Designing a minibinder against a Tetragenococcus halophilus protein

The target is a nucleotidyltransferase domain-containing protein from Tetragenococcus halophilus.

Target sequence: MYYQSLIDKFSAKCKEVFNSHLAGVYLHGSMAMNCFNSEKSDIDLIIIVENNITNSQKIKFMDDVMKLNEQGPVKGMEFSIVQRKYCHPFVYPTPFELHFSQMHVKQYKHNPIKYIENITSGALI

Starting binder sequence: NDSEEFREELVRLIRRLQRKFGIDAPPDLIFYIEPVEPDGDDDYDEYYSFLTFLFIMAYLARNGVSEDDLEEVVEEFREIEEALRRR

All structures and mutation effects described here come from computation, and none has been measured in an experiment.

Problem: In the first trial, what does Tyr32Ile + Phe50Trp do to the starting binder?

Solution: It ranks worse, so the starting sequence remains the working design. In a binder loop, Ile32 keeps the contact with target Ala32 and adds Met33. On the binder's second helix, Trp50 retains target Cys87, Phe90 and Thr94 and also reaches Ile46 and Val82. These added contacts do not explain the decline.

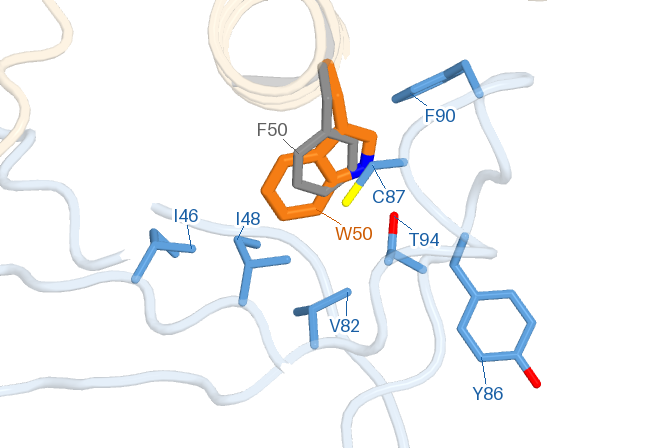
Phe50Trp, with the old side chain gray, the new one orange, and target residues including Ile46, Val82, Cys87 and Phe90 blue. Only one of the repeated predictions is pictured each time, with dashes for its possible hydrogen bonds; the discussion ignores those that don't recur across predictions.

Problem: How does Phe50Ile + Leu70Met fare?

Solution: Predicted affinity is far lower, and the pair is dropped. Binder Phe50 had rested against target Cys87, Phe90 and Thr94, while Leu70, on the third helix, only grazed target Tyr92. The mutant cannot be placed reliably on the target, so its contacts are unknown.

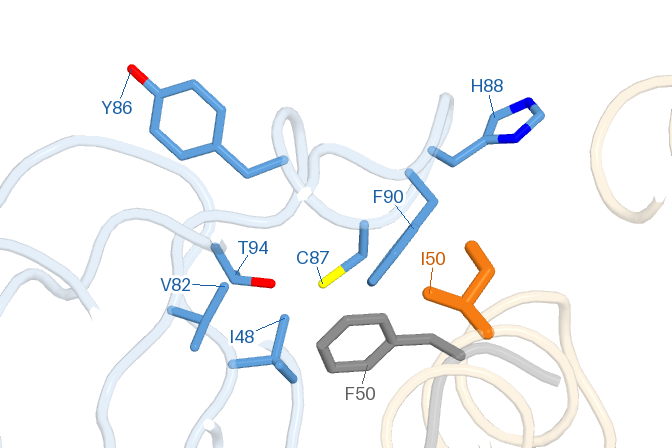
Phe50Ile beside target Cys87, Phe90 and Thr94.

Problem: What about Phe50Ile + Leu70Ser?

Solution: This also ranks far worse, again without a trustworthy model of the complex. Binder position 70 has now been both greasy and polar, which casts suspicion on the shared Phe50Ile. Branched isoleucine may be a poor substitute for a flat ring, though it is not tested alone.

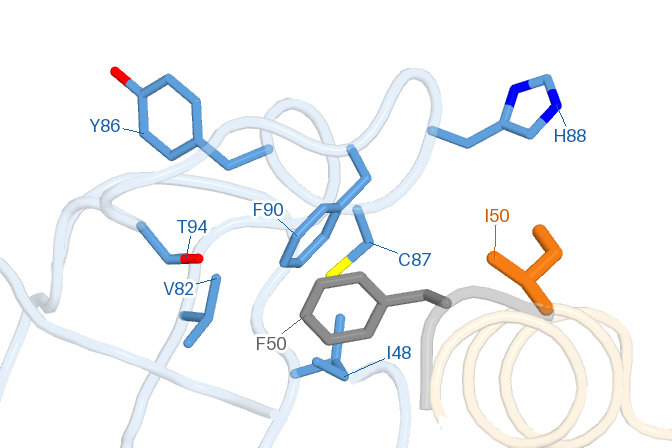
Phe50Ile with target Val82, Cys87, His88 and Phe90.

Problem: What happens with Glu37Phe + Glu81Gln?

Solution: The pair is expected to help and enters the working design. On the binder's strand, Glu37 hardly reached target Lys15, whereas Phe37 lies against Lys15 and the stretch from Leu22 to Val25, with a backbone hydrogen bond to Val25.

On the third helix, Glu81 hydrogen-bonded to target His88 and the Phe90 backbone. Gln81 packs against both residues and bonds to the backbones of target Cys87 and Phe90, perhaps because an amide can donate hydrogen bonds as well as accept them. Binder Arg78 also gains target Pro89. Either mutation could account for the improvement.

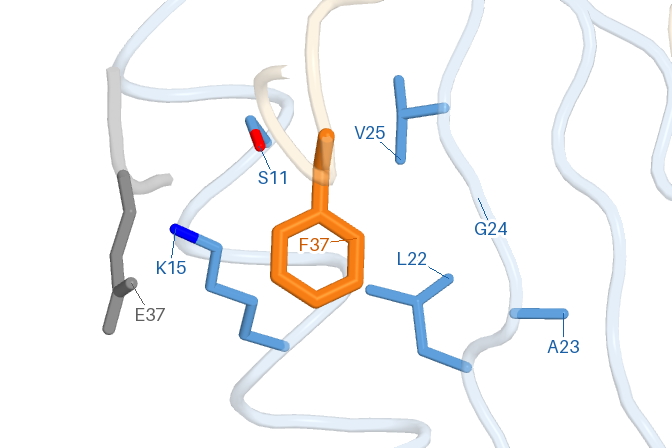
Glu37Phe near target Lys15, Leu22 and Val25, with the old binder laid onto the new pose.

Problem: How does Phe50His + Ala58Val compare with the working design?

Solution: It ranks far worse and is set aside. Binder His50 keeps target Cys87, Phe90 and Thr94, even hydrogen-bonding to Thr94, but loses Val82. Binder position 58 makes only glancing contact before and after. A plausible reading is that a polar ring suits this largely hydrophobic patch poorly.

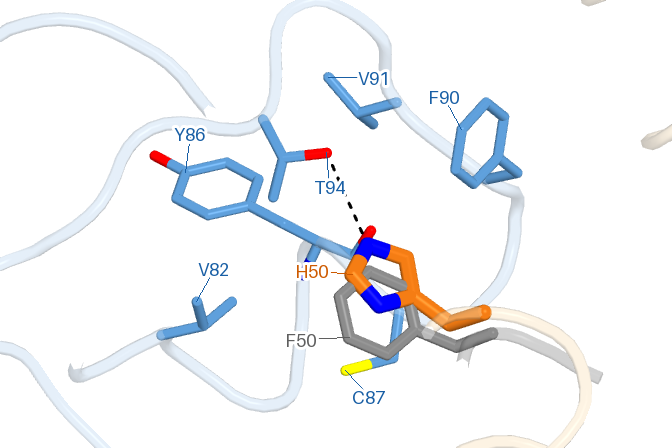
Phe50His among target Val82, Cys87, Phe90 and Thr94.

Problem: What is the effect of Tyr32Phe + Arg85Lys?

Solution: Predicted affinity is about the same, and the working design stays. Binder Phe32 covers target Ala32 and Met33 as tyrosine did, so the hydroxyl seems dispensable. On the third helix, Lys85 gives up arginine's contact with target His88 at no apparent net cost.

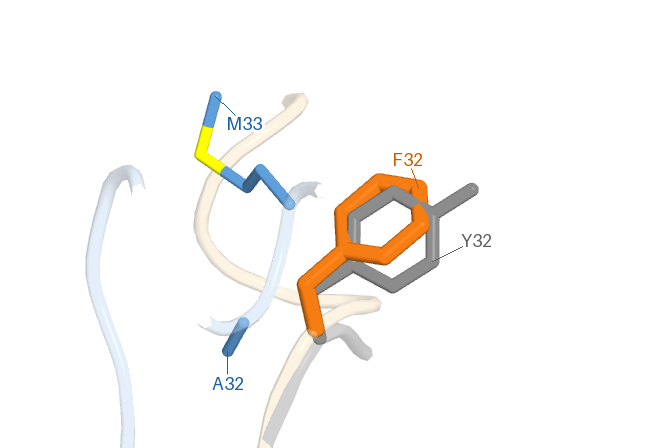
Tyr32Phe next to target Ala32 and Met33.

Problem: Where does Glu46Asp + Gln81Leu lead?

Solution: It is expected to hurt and is not kept. On the binder's second helix, the shorter Asp46 loses the salt bridge to target Arg84. Binder Leu81 still touches target Phe90, but its side chain cannot make glutamine's hydrogen bonds to the Cys87 and Phe90 backbones. Either polar loss could be responsible.

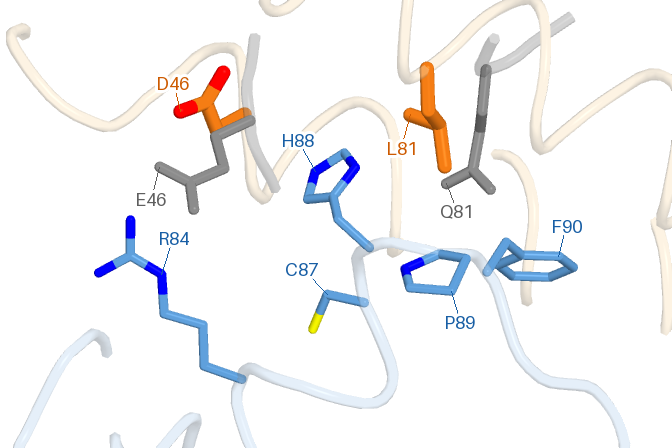
Gln81Leu and Glu46Asp with target Arg84, Cys87, His88 and Phe90.

Problem: How does Val36Ile + Phe50Asn + Met57Ala turn out?

Solution: Predicted affinity is far lower, so all three are discarded. On the strand, Ile36 keeps valine's contacts with target Ile7 and Val25 and adds Leu27. On the second helix, Asn50 bonds to the target Cys87 backbone but loses Val82 and Thr94, and Ala57 gives up target Phe90 and Tyr92. Binder Glu46 and Arg78 lose interactions too. Thinner hydrophobic packing is a likely cause, though the blame cannot be divided.

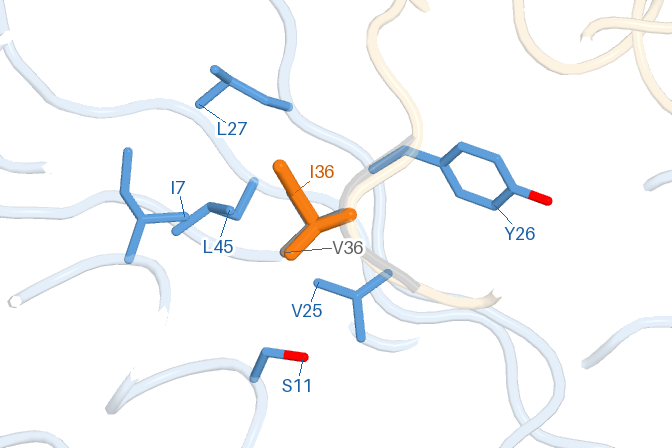
Val36Ile beside target Ile7, Val25 and Leu27.

Problem: What does Glu34Met + Phe37Lys do?

Solution: The ranking hardly moves, and neither is adopted. On the strand, Met34 keeps the backbone hydrogen bond to target Leu27 and adds contact with Met1. Binder Lys37 trades all of phenylalanine's contacts for target Asp8. Unless Met34 compensates, the ring at 37 matters less than its broad footprint suggests.

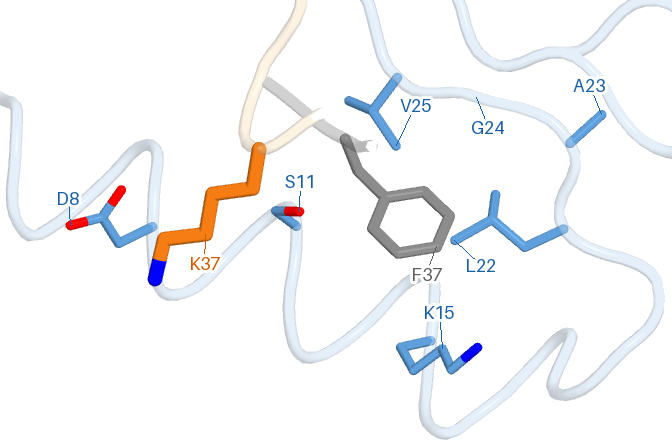
Phe37Lys with target Asp8, Lys15, Leu22 and Val25.

Problem: How does Phe37Leu + Val74Ile + Arg78Glu rank?

Solution: It ranks worse, leaving the working design unchanged. Binder Leu37 holds target Lys15, Leu22 and Val25 but lacks the backbone bond. On the third helix, Ile74 adds target Tyr92, while Glu78 loses arginine's packing against target Pro89 and its bond to the Phe90 backbone. Since position 37 tolerated lysine, Arg78Glu is a reasonable but unproven suspect.

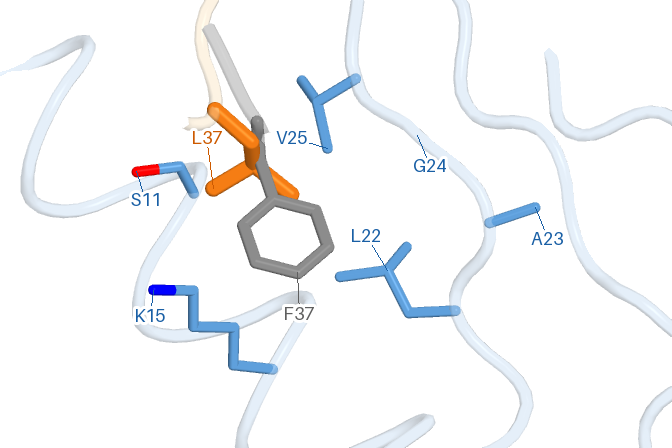
Phe37Leu near target Ser11, Lys15, Leu22 and Val25.

Problem: What comes of Glu34Trp + Pro35Leu + Leu54Arg?

Solution: Little change is expected, and none is carried forward. Binder Trp34 keeps the backbone bond to target Leu27 and leans on Met1 and Leu27, while binder Leu35 meets target Tyr26 as proline did. On the second helix, Arg54 reaches target Phe90 and Leu124, where leucine made only light contacts. The extra contact brings no net benefit.

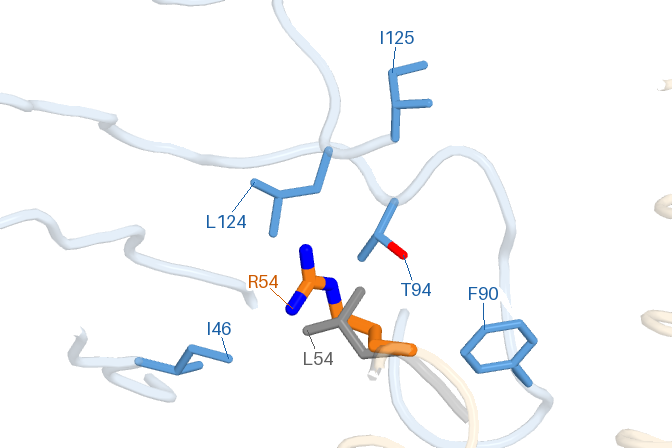
Leu54Arg with target Ile46, Phe90 and Leu124.

Problem: How does the binder respond to Tyr32Gln + Glu34Asp?

Solution: It ranks about the same, so the pair is left out. Binder Gln32 still lies against target Ala32 and Met33, suggesting that no ring is needed there. Binder Asp34 touches target Ala32 and preserves the bond to Leu27, which uses only backbone atoms.

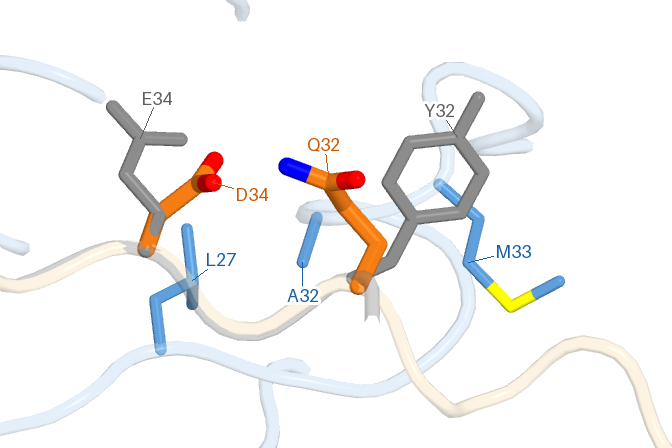
Tyr32Gln and Glu34Asp beside target Leu27, Ala32 and Met33.

Problem: And Tyr32Gln + Glu34Gln + Leu54Arg?

Solution: Predicted affinity again holds level, and the working design stands. Binder Gln32 and Gln34 add hydrogen bonds to the backbones of target Met33 and Ala32, respectively, and Arg54 again meets target Phe90 and Leu124. The new bonds may merely replace ones made with water.

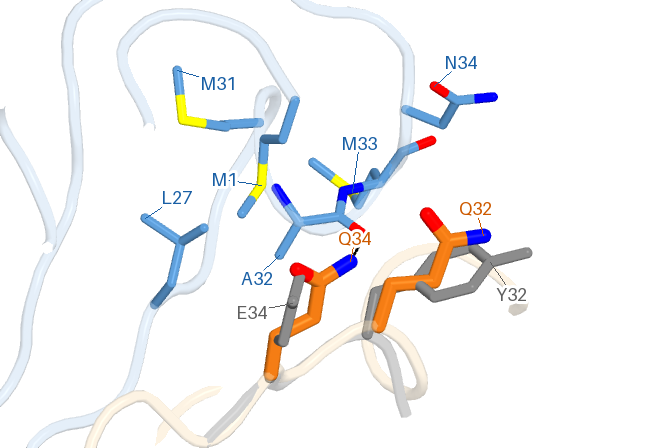
Tyr32Gln and Glu34Gln with target Leu27, Ala32 and Met33.

Problem: What follows from Tyr47Gln + Phe50Leu?

Solution: The pair is expected to hurt and is dropped. On the second helix, Gln47 hydrogen-bonds to target Tyr26 and Arg84 but loses tyrosine's packing with Ala23, Arg84 and Cys87. Binder Leu50 keeps target Cys87 and Phe90 while losing Val82 and Thr94. Hydrophobicity alone may not suffice at position 50, although Gln47 could contribute to the decline.

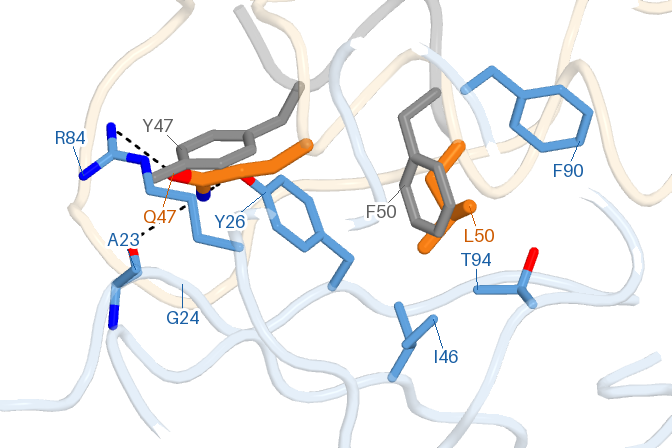
Tyr47Gln and Phe50Leu among target Tyr26, Arg84, Phe90 and Thr94.

Problem: How does Pro38Ser + Asp39Glu + Tyr47Ala fare?

Solution: It ranks better and becomes the working design. On the strand, Ser38 packs against and hydrogen-bonds to target Tyr26, whereas proline only brushed Ala23 and Gly24. In the adjoining loop, Glu39 makes faint contact where aspartate had nothing steady.

Binder Ala47 retains only target Tyr26 from tyrosine's partners, and binder Leu51 loses that residue. However, binder Tyr44 now packs against it, and binder Asp43 gains a backbone hydrogen bond to it and a salt bridge to target Arg84. Removing the bulky ring may let the binder resettle here, but no mutation is isolated.

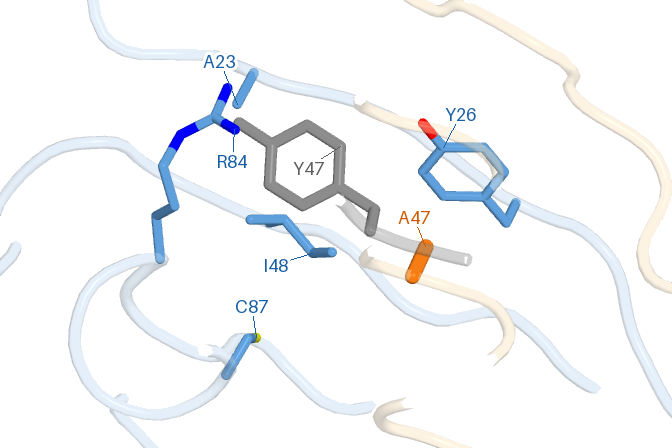
Tyr47Ala with target Ala23, Tyr26, Ile48 and Arg84.

Problem: What is the result of Glu39Asn + Arg85Tyr?

Solution: No real difference is expected, and neither is retained. Binder Asn39 turns a faint contact into hydrogen bonds with the backbones of target Leu22 and Ala23. Binder Tyr85 stays against target His88 but loses arginine's hydrogen bond. The effects may cancel, or both may be small.

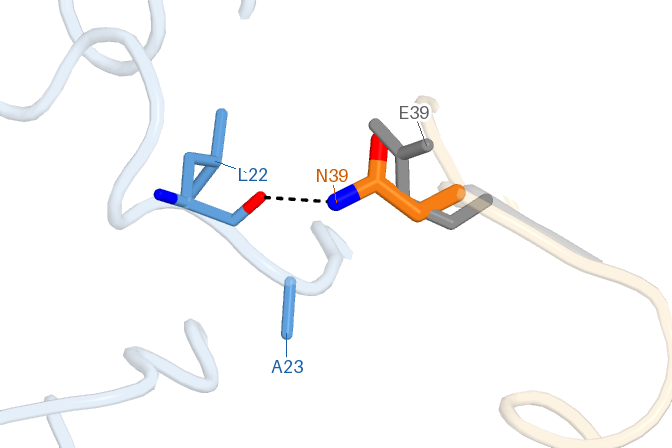
Glu39Asn beside target Leu22 and Ala23.

Problem: What happens with Asp43Val + Val74Ala?

Solution: Predicted affinity is higher, and both join the working design. On the second helix, Val43 packs against target Ala23 and Tyr26. Aspartate's former roles pass to its neighbours: binder Asp42 pairs with target Arg84, and the backbone of binder Tyr44 bonds to target Tyr26. The smaller Ala74 keeps target Phe90 and adds Tyr92, perhaps by letting the third helix sit closer. Either site could supply the gain.

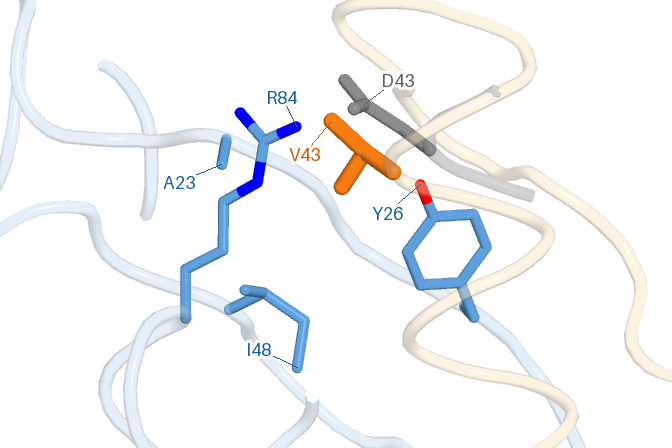
Asp43Val near target Ala23, Tyr26, Ile48 and Arg84.

Problem: How does Glu34Lys + Glu67Gln compare?

Solution: It ranks about level and is not taken up. Binder Lys34 keeps the backbone bond to target Leu27, packs against Leu27 and Ala32, and bonds to the Met31 backbone. On the third helix, Gln67 loses glutamate's hydrogen bond and packing with target Tyr92, possibly offsetting any benefit.

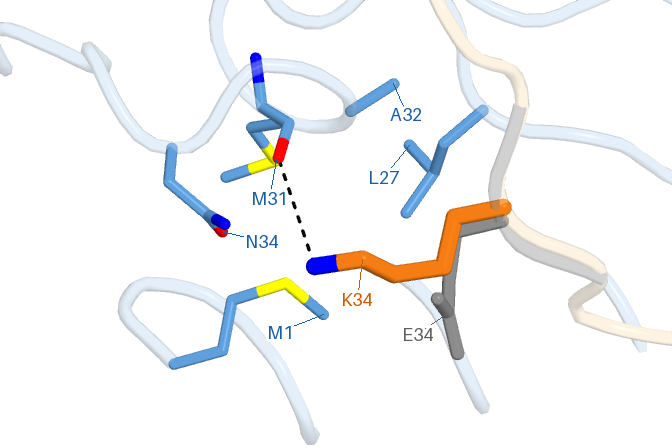
Glu34Lys with target Leu27, Met31 and Ala32.

The best design overall carries Glu37Phe + Pro38Ser + Asp39Glu + Asp43Val + Tyr47Ala + Val74Ala + Glu81Gln. It ranks far better than the start, and its interface is predicted with confidence.

Final binder sequence: NDSEEFREELVRLIRRLQRKFGIDAPPDLIFYIEPVFSEGDDVYDEAYSFLTFLFIMAYLARNGVSEDDLEEVAEEFREIQEALRRR

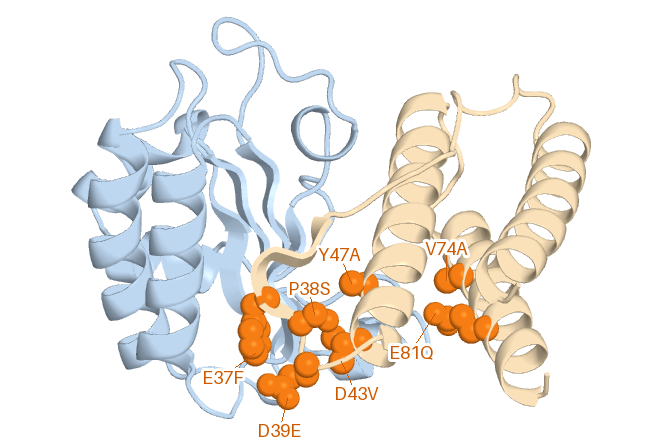
The whole final complex, with the target pale blue, the binder pale orange, and side chains that differ from the start as orange spheres.

The predictions favor phenylalanine at binder position 50, set among target Ile46, Val82, Cys87, Phe90, Thr94 and Phe96. Every replacement, whether larger, aliphatic or polar, ranks worse, though always alongside other mutations. Around target Phe90 and Tyr92, the favored design places hydrophobic Phe53, Met57 and Phe77 and a small Ala74, with Arg78 and Gln81 donating hydrogen bonds to the target backbone.

Near target Tyr26, the predictions favor a combination of a small polar residue at binder 38, a hydrophobic one at 43 and a small one at 47, with acids at 42 and 46 facing target Arg84. The binder's strand pairs with target Val25 and Leu27 through its backbone, and binder positions 32 and 34 accept varied side chains without evident gain. The changes to avoid, by these predictions, are replacing Phe50 and combinations that strip away the packing of Met57 or the polar contacts of Glu46, Arg78 and Gln81.